Engineer: The target is an ArnR1-like winged helix-turn-helix domain-containing protein from Methanobrevibacter: MDKETIDAISYVQMSKYRMKVLIDLKEGLKIPSIIAESTGIRINHVSRTLKELKEKQLIIVLNPEKTQGRLYQITDLGKEVLKYIK

The starting antibody Fv, numbered sequentially along each chain, is: VH: QVQLQQSGPRLVRPSQTLSLTCAISGDSITSSNVFWSWIRQSPSRGLEWLGRTYFSPYAYDDYAVSVKSRITVNPDTSRNQFTLQLNSVTPEDTALYYCARTRAIPNSPGYYFDYWGQGTLVTVSS VL: QSALTQPASVSGSPGQSITISCTGTSSDIGGYDYVSWYQQHPDKAPKVLLYEVNKRPSGVSSRFSGSKSGNTASLTISGLQAEDQADYHCSSSAIGKGLVFGGGTKLTVL

Structure prediction before any mutation:
Amino acid sequence: MDKETIDAISYVQMSKYRMKVLIDLKEGLKIPSIIAESTGIRINHVSRTLKELKEKQLIIVLNPEKTQGRLYQITDLGKEVLKYIK
Amino acid sequence: QVQLQQSGPRLVRPSQTLSLTCAISGDSITSSNVFWSWIRQSPSRGLEWLGRTYFSPYAYDDYAVSVKSRITVNPDTSRNQFTLQLNSVTPEDTALYYCARTRAIPNSPGYYFDYWGQGTLVTVSS
Amino acid sequence: QSALTQPASVSGSPGQSITISCTGTSSDIGGYDYVSWYQQHPDKAPKVLLYEVNKRPSGVSSRFSGSKSGNTASLTISGLQAEDQADYHCSSSAIGKGLVFGGGTKLTVL
């Protein structure tokens, strides 16, 4: 297991929000309001968490040109990280 | 084994609504990580992407600027199909219309069209 | 017209290699690797040959290869065959505009 994956596992495990949002995005593509609904996390916390996960390349935005309705997808790194989290 | 079968009228009068249907077999309209698109082709403009929809618990639509005021793409999960509605057509909307499955590229906002319908030539004329 | 510029036509003989260019800007081809290529035979729908500059979907011959330099992407067809006679379209995602296509290139095999 490489260093990038080990560091990402720790990064996700340090935050309940990061874990919940990353797990939620394993189920499919979602916009922030749908993530908030399915996770029970308030929308402002979802937005902050998405920024954090994106900065670590655990998720990507499929329509980055939009200011609203951005569609998020888990990356292969994000999926790999989830294998090591309970 | 994914097949897209198109249907709809081939002649539409100016100012009316163009309506086409794309039926999907070998896949589900609700499949994750794919979008369902409409593309048209004319001698003067070549291939032109019109819009796509991602169907999940909610409908997500993304339309080309050139048509966004006139276009709607609607999924129908019960029939495993999606429709194009283009309002207020003019002769410039005469084209060969295709539906296509849009494959998201892993780890990338890029995409490509991996399956296409057979095409429907729509003529807009008085 | 098209945001991406392709030559209107190219030609080659069986067994030769040919290259089709697709030129955009730093805002699309130059800045991103979202280039795809499609082959279209007469009266048929397009078929994807390459995506992400140089990746081939399953079932596409290794005779088709792709590259990018600056604002220009290239499709190379090696070992040209009569069945390669078709129209070829490039595409790229443009920031803020969705997908755009090139004007298309007619390949004639002599």
């Amino acid at each position: 297991m490489d260093k990038e994956t080990i560091d990402a596992i720790s990064y996700v495990q340090m935050s309940k929000y990061r874990m919940k949002v990353l797990i939620d995005l394993k189920e499919g593509l979602k916009i922030p309001s749908i993530i908030a609904e399915s996770t029970g996390i308030r929308i402002n916390h979802v937005s902050r968490t998405l920024k954090e996960l994106k900065e670590k390349q655990l998720i990507i935005v499929l329509n980055p040109e939009k200011t609203q309705g951005r569609l998020y997808q888990i990356t292969d790194l994000g999926k790999e990280v989830l294998k090591y989290i309970k | 084994q994914v097949q897209l079968q198109q249907s709809g009228p081939r002649l539409v009068r100016p100012s009316q609504t163009l309506s086409l249907t794309c039926a999907i077999s070998g896949d589900s309209i609700t499949s994750s990580n794919v979008f369902w698109s409409w593309i048209r082709q004319s001698p003067s403009r070549g291939l032109e992407w019109l819009g796509r929809t991602y169907f999940s618990p909610y409908a997500y639509d993304d339309y080309a600027v050139s048509v966004k005021s006139r276009i709607t793409v609607n999924p129908d999960t019960s029939r495993n199909q999606f429709t194009l509605q283009l309002n207020s057509v003019t002769p410039e909307d005469t084209a060969l219309y295709y539906c296509a499955r849009t494959r998201a590229i892993p780890n990338s906002p890029g995409y490509y069209f991996d399956y296409w319908g057979q095409g429907t030539l729509v003529t807009v004329s008085s | 017209q098209s945001a991406l510029t392709q030559p209107a036509s190219v030609s080659g003989s069986p067994g030769q290699s040919i290259t089709i260019s697709c030129t955009g800007t730093s805002s699309d081809i130059g800045g991103y690797d979202y280039v795809s290529w499609y082959q279209q035979h007469p009266d048929k729908a397009p078929k994807v040959l390459l995506y992400e500059v140089n990746k081939r979907p399953s079932g596409v011959s290794s005779r088709f290869s792709g590259s990018k330099s600056g604002n220009t992407a290239s499709l190379t067809i090696s070992g040209l065959q009569a069945e390669d006679q078709a129209d070829y379209h490039c595409s790229s995602s443009a920031i803020g505009k969705g997908l755009v296509f090139g004007g298309g290139t007619k390949l004639t095999v002599l």

Analyst: All structures and binding effects here are computed, not measured, and may be mistaken.

Engineer: What do heavy-chain P57L and Y58F do? In CDR-H2, Pro57 has no stable contact and Tyr58 rests against target Ile34.

Analyst: They are predicted to boost binding, and this variant becomes the reference. Leu57 grazes target Lys30 and Ile34, while Phe58 nestles among target Leu29, Lys30, Ile31, Ile34 and Leu71. Losing the hydroxyl probably suits this largely hydrophobic patch, though neither edit is isolated.

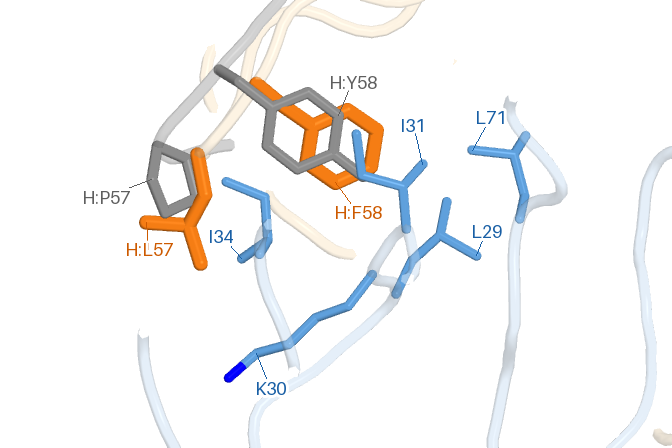
Heavy-chain P57L and Y58F (old side chains gray, new orange) with target Leu29, Lys30, Ile31, Ile34 and Leu71 (blue). Throughout, dashed lines are the polar contacts of just the one model drawn; the discussion ignores those that don't recur across predictions.

Engineer: What about a larger ring on that patch, heavy-chain F58W?

Analyst: It is predicted to be neutral, so Phe58 stays. Tryptophan covers the same residues and hydrogen-bonds to target Leu29's backbone, but heavy-chain Tyr60 loses packing against target Asn63, perhaps offsetting that.

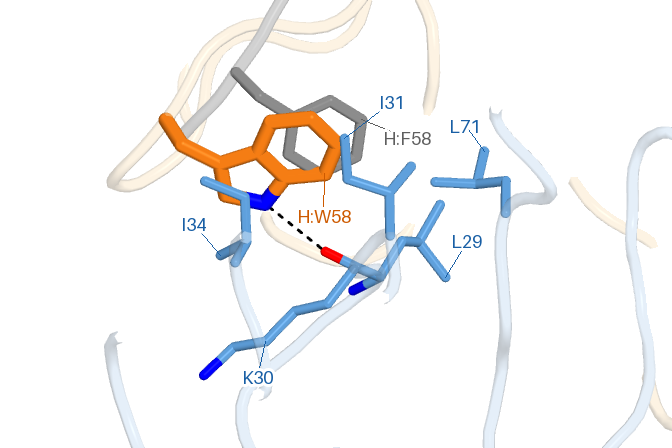
Heavy-chain F58W with target Leu29, Lys30, Ile31, Ile34 and Leu71.

Engineer: And heavy-chain F35R, R52L and N107L? Phe35 contacts target Leu29, Leu62 and Leu71, Arg52 hydrogen-bonds to target Leu62's backbone, and Asn107 to target Asp76.

Analyst: The combination is predicted to be strongly deleterious, with no reliable binding arrangement. A charge among leucines and lost hydrogen bonds could both contribute.

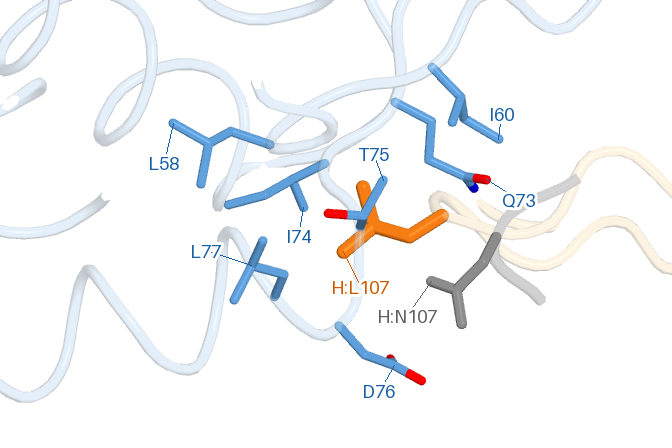
Heavy-chain N107L overlaid on the reference pose, with target residues including Thr75 and Asp76.

Engineer: Heavy-chain Tyr60 hydrogen-bonds to target Asn63 and lies against it and Leu71. How does Y60K fare?

Analyst: Predicted binding diminishes sharply, and the antibody cannot be placed confidently. Flexible, charged lysine probably cannot replace both ring and hydroxyl.

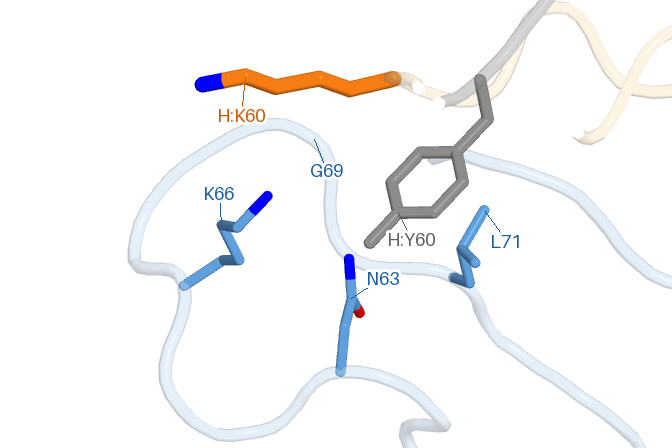
Heavy-chain Y60K overlaid on the reference pose, with target Asn63, Lys66, Gly69 and Leu71.

Engineer: Light-chain Gly96, in CDR-L3, just brushes target Glu65. What does G96D do?

Analyst: The prediction is neutral, and glycine stays. The aspartate finds no lasting partner, which may be why.

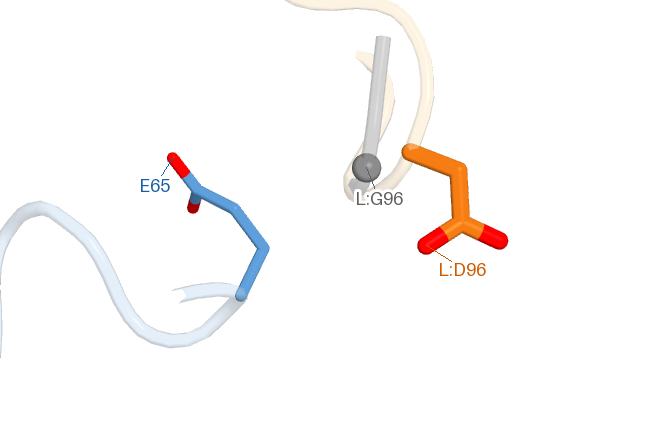
Light-chain G96D with target Glu65.

Engineer: What about heavy-chain F35L and Y54G with light-chain G96Y? Phe35 meets the three target leucines, Tyr54 target Leu29, and Gly96 skims target Glu65.

Analyst: These are predicted to diminish binding greatly. No dependable pose emerges, possibly because two rings leave the hydrophobic patch, though the edits cannot be separated.

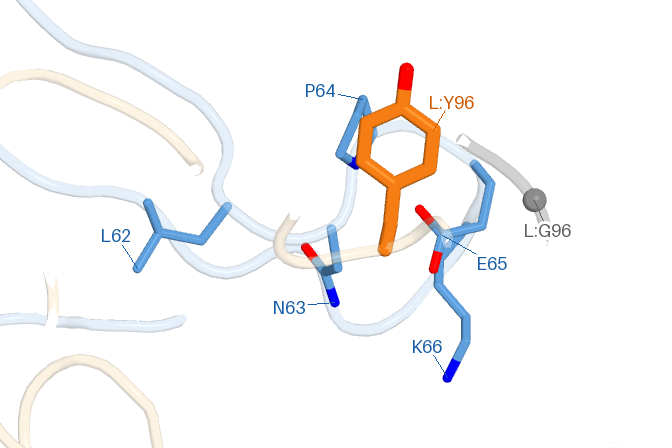
Light-chain G96Y overlaid on the reference pose, with target Leu62 through Lys66.

Engineer: Suppose only the ring against target Leu29 changes, through heavy-chain Y54N?

Analyst: That is predicted to be highly deleterious, leaving the pose uncertain. Small, polar asparagine presumably covers the leucine poorly.

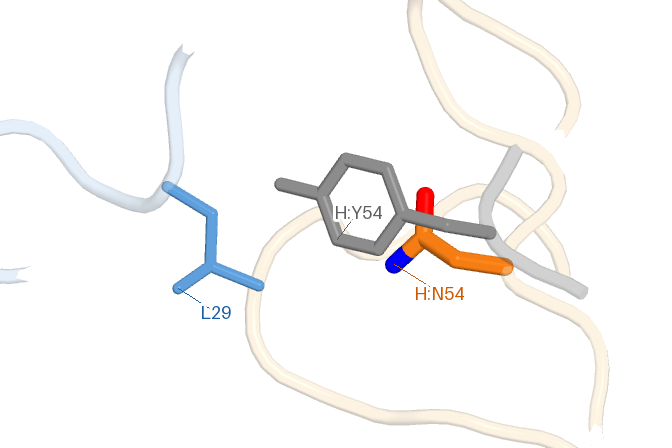
Heavy-chain Y54N with target Leu29.

Engineer: How about heavy-chain F58Y and D61Y with light-chain G96P? Phe58 occupies the hydrophobic patch, while Asp61 and Gly96 graze target Lys66 and Glu65, respectively.

Analyst: This variant is predicted to diminish binding. Tyr61 still only grazes its neighbor and Pro96 leans on target Glu65, but Tyr58 loses target Leu29 and Ile34. The restored hydroxyl is a plausible, unisolated cause.

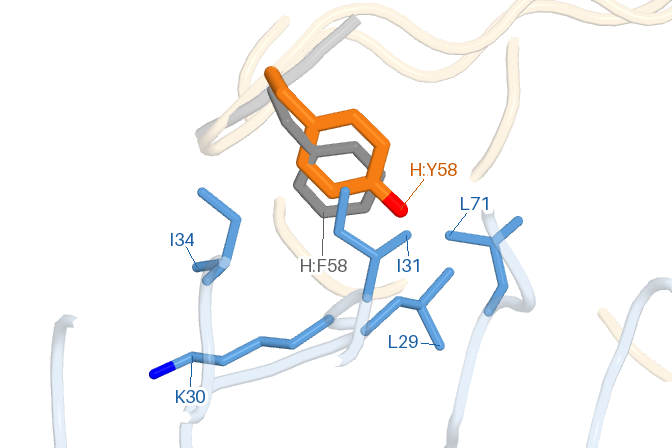
Heavy-chain F58Y with target Leu29, Lys30, Ile31, Ile34 and Leu71.

Engineer: And heavy-chain F35M alone, where CDR-H1 meets the three target leucines?

Analyst: A strongly deleterious effect is predicted, without a trustworthy pose. Methionine is also hydrophobic, so the ring's shape and rigidity seem to matter.

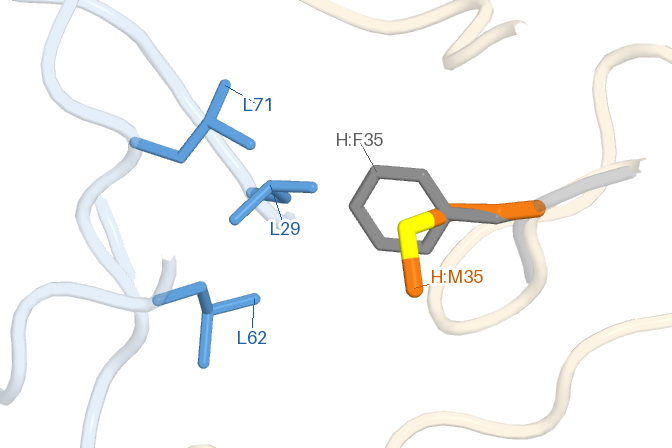
Heavy-chain F35M overlaid on the reference pose, with target Leu29, Leu62 and Leu71.

Engineer: What if heavy-chain N33K accompanies F58W? Asn33 has no stable partner, and Phe58 covers the hydrophobic patch.

Analyst: The pair is predicted to be deleterious. Lys33 finds no partner either, and Trp58 hydrogen-bonds to target Leu29's backbone without packing against that residue. Since F58W alone is neutral, the lysine or the combination is probably responsible.

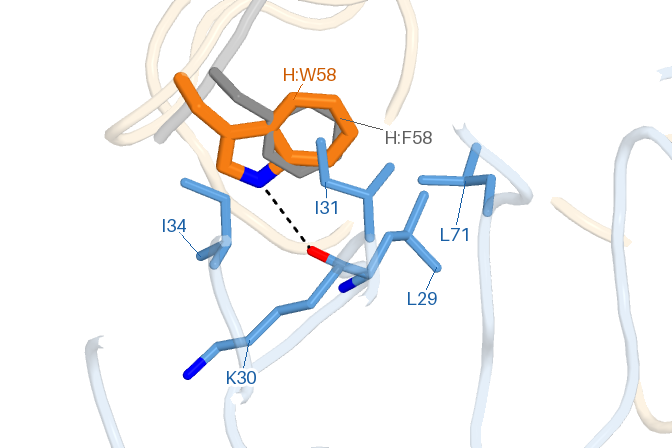
Heavy-chain F58W with target Leu29, Lys30, Ile31, Ile34 and Leu71.

Engineer: What of heavy-chain F35Y and F58V with light-chain I95T? Both phenylalanines sit on the hydrophobic patch, and Ile95 contacts target Pro64.

Analyst: Binding is predicted to diminish steeply, and the new contacts are unresolved. Each edit adds polarity or removes nonpolar surface, so any could contribute.

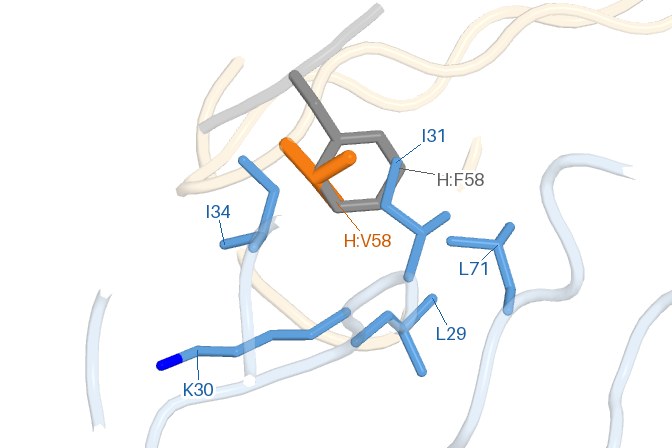
Heavy-chain F58V with target Leu29, Lys30, Ile31, Ile34 and Leu71.

Engineer: And heavy-chain F35S, N107T and P109D? Phe35 meets the leucines, while in CDR-H3 Asn107 hydrogen-bonds to target Asp76 and Pro109 touches target Leu62 and Pro64.

Analyst: They are predicted to be severely deleterious, yielding no credible pose. Serine and aspartate likely suit those nonpolar surfaces poorly, and threonine may fall short of target Asp76.

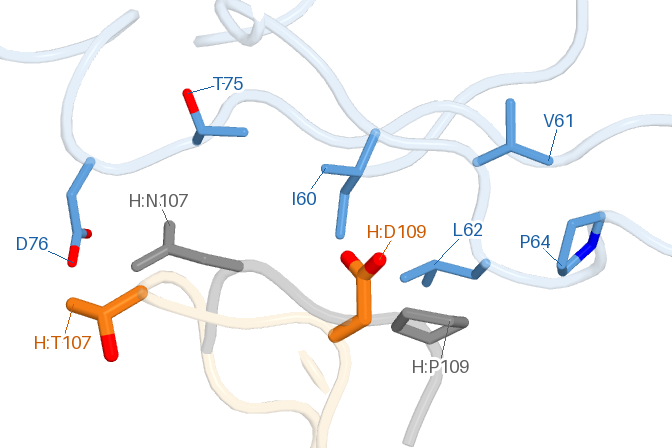
Heavy-chain P109D and N107T overlaid on the reference pose, with target residues including Leu62, Pro64 and Asp76.

Engineer: How does heavy-chain I105R fare with light-chain S93V and G96D? Ile105 and Ser93 lack stable contacts, and Gly96 brushes target Glu65.

Analyst: This variant is predicted to be beneficial and becomes the reference. Arg105's backbone hydrogen-bonds to target Gln73, and Val93 rests against target Glu65. Asp96 hydrogen-bonds to target Glu65 and Lys66 through its backbone, and to target Thr67 through its side chain. Heavy-chain Pro106 gains target Thr75 and Asp76, and heavy-chain Tyr111 bonds to target Glu65, though some packing on target Asn63 and Pro64 goes. G96D alone is neutral, so its companions may help seat it against this target loop.

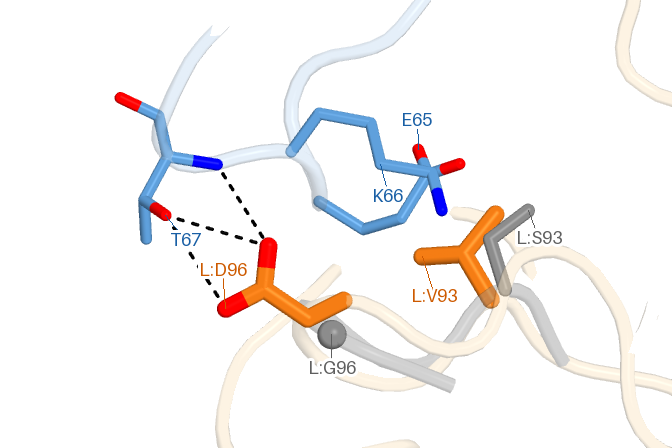
Light-chain G96D and S93V, with the old binder overlaid on the new pose, beside target Glu65, Lys66 and Thr67.

Engineer: Heavy-chain Arg52 hydrogen-bonds to target Leu62's backbone. What does R52S do?

Analyst: It is predicted to diminish binding. Serine seems too short to reach the target, and the light chain also loses Ile95's contact with target Thr67 and Asp96's bond to target Lys66.

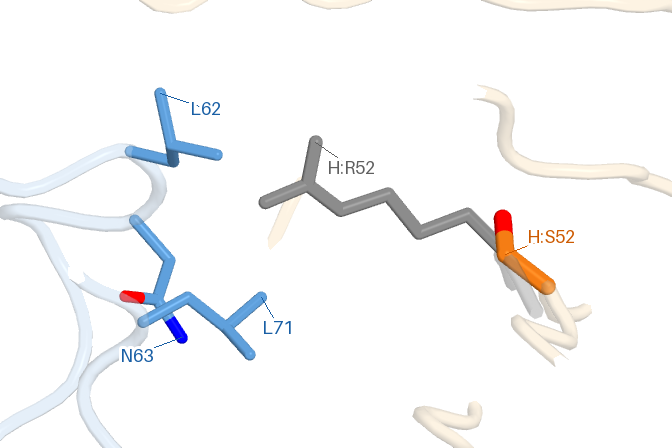
Heavy-chain R52S with target Leu62, Asn63 and Leu71.

Engineer: What about heavy-chain L57M and P109Y? Leu57 now lies against target Lys30, and Pro109 against target Leu62.

Analyst: The predicted effect is deleterious. Both contacts persist and light-chain Tyr32 gains target Pro64, but heavy-chain Arg52 and Arg105 lose their hydrogen bonds and Pro106 leaves target Thr75. Replacing proline may reshape CDR-H3, though neither edit is isolated.

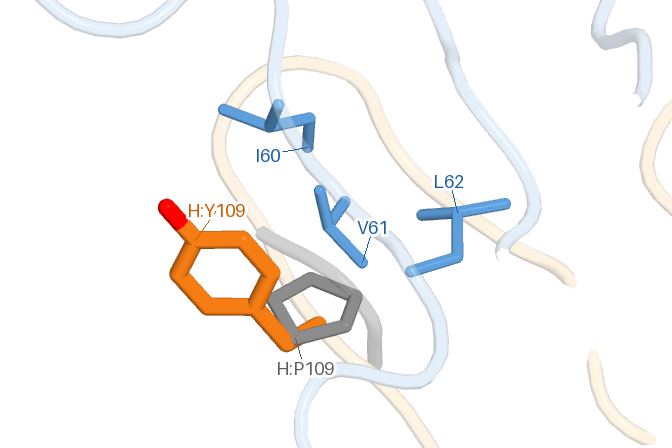
Heavy-chain P109Y with target Ile60, Val61 and Leu62.

Engineer: Heavy-chain Asn33 now skims target Leu29 and Gln73. How does N33Y fare?

Analyst: It is predicted to be neutral, so asparagine stays. Tyrosine covers target Gly28, Leu29 and Gln73, and heavy-chain Pro106 bonds to that glutamine. Lost contacts with target Leu62, Lys66 and Thr67 may cancel those gains.

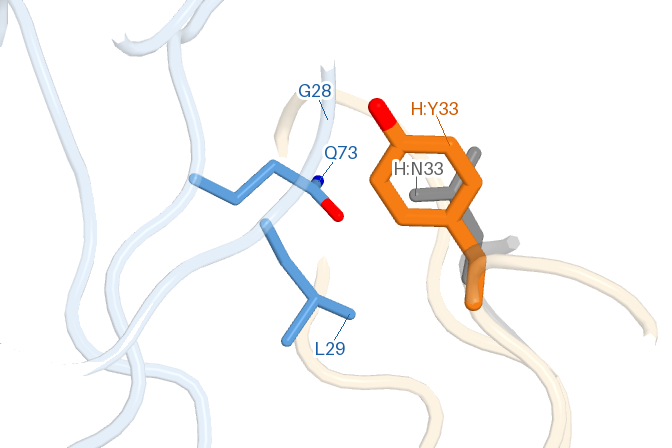
Heavy-chain N33Y with target Gly28, Leu29 and Gln73.

Engineer: And light-chain Y34L, where the CDR-L1 tyrosine rests on target Pro64?

Analyst: That is predicted to boost binding, making it the reference. Leucine touches the same proline. It may fit more comfortably, but the contacts do not explain the gain.

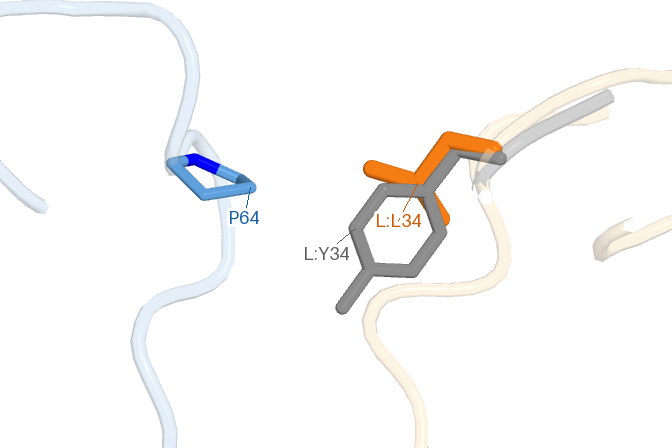
Light-chain Y34L with target Pro64.

Engineer: What does heavy-chain F58W do in this setting? Phe58 contacts target Leu29, Lys30, Ile31 and Leu71.

Analyst: The prediction is again neutral, and phenylalanine stays. Tryptophan adds target Ile34 and a bond to target Leu29's backbone, perhaps offset by lost contacts with target Glu65 and Lys66.

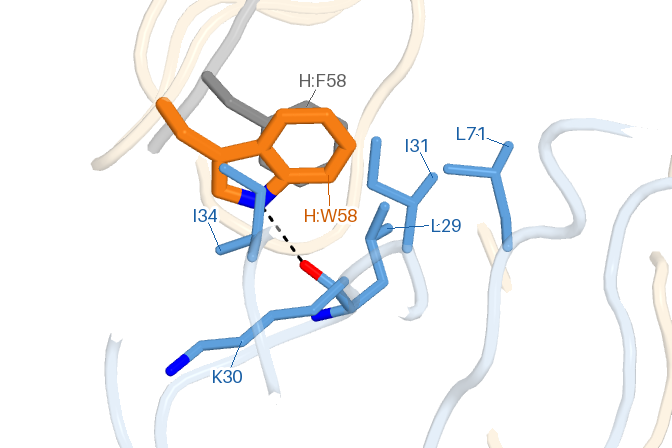
Heavy-chain F58W with target Leu29, Lys30, Ile31, Ile34 and Leu71.

Engineer: Which design is best overall?

Analyst: The one carrying heavy-chain P57L, Y58F and I105R with light-chain Y34L, S93V and G96D. It is predicted to bind far better than the start, with moderate confidence in its interface.

Its sequence is: VH: QVQLQQSGPRLVRPSQTLSLTCAISGDSITSSNVFWSWIRQSPSRGLEWLGRTYFSLFAYDDYAVSVKSRITVNPDTSRNQFTLQLNSVTPEDTALYYCARTRARPNSPGYYFDYWGQGTLVTVSS VL: QSALTQPASVSGSPGQSITISCTGTSSDIGGYDLVSWYQQHPDKAPKVLLYEVNKRPSGVSSRFSGSKSGNTASLTISGLQAEDQADYHCSSVAIDKGLVFGGGTKLTVL

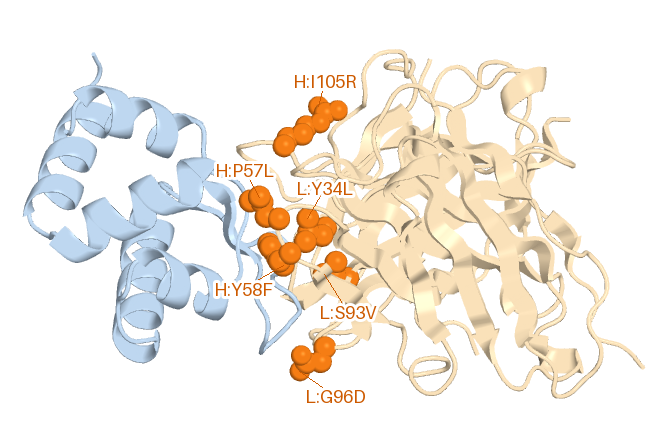
The final complex, with the target pale blue, the binder pale orange and the edited side chains as orange spheres.

Engineer: What does this target want from a binder?

Analyst: The predictions favor aromatic rings over the target's Leu29, Ile31, Leu62 and Leu71, supplied by heavy-chain Phe35, Tyr54, Phe58 and Tyr60. Tryptophan is tolerated at position 58 without gain. Nearby, they favor heavy-chain Arg52 reaching target Leu62's backbone and, judging only from combined edits, keeping heavy-chain Asn107 on target Asp76 and Pro109 on target Leu62.

Along the target loop from Pro64 to Thr67, they favor aliphatic light-chain Leu34, Val93 and Ile95 beside a hydrogen-bonding Asp96, though only Leu34's benefit is isolated. They disfavor replacing the heavy-chain rings with small, flexible or charged side chains, and give no reward for bulk that gains local contacts while shedding others.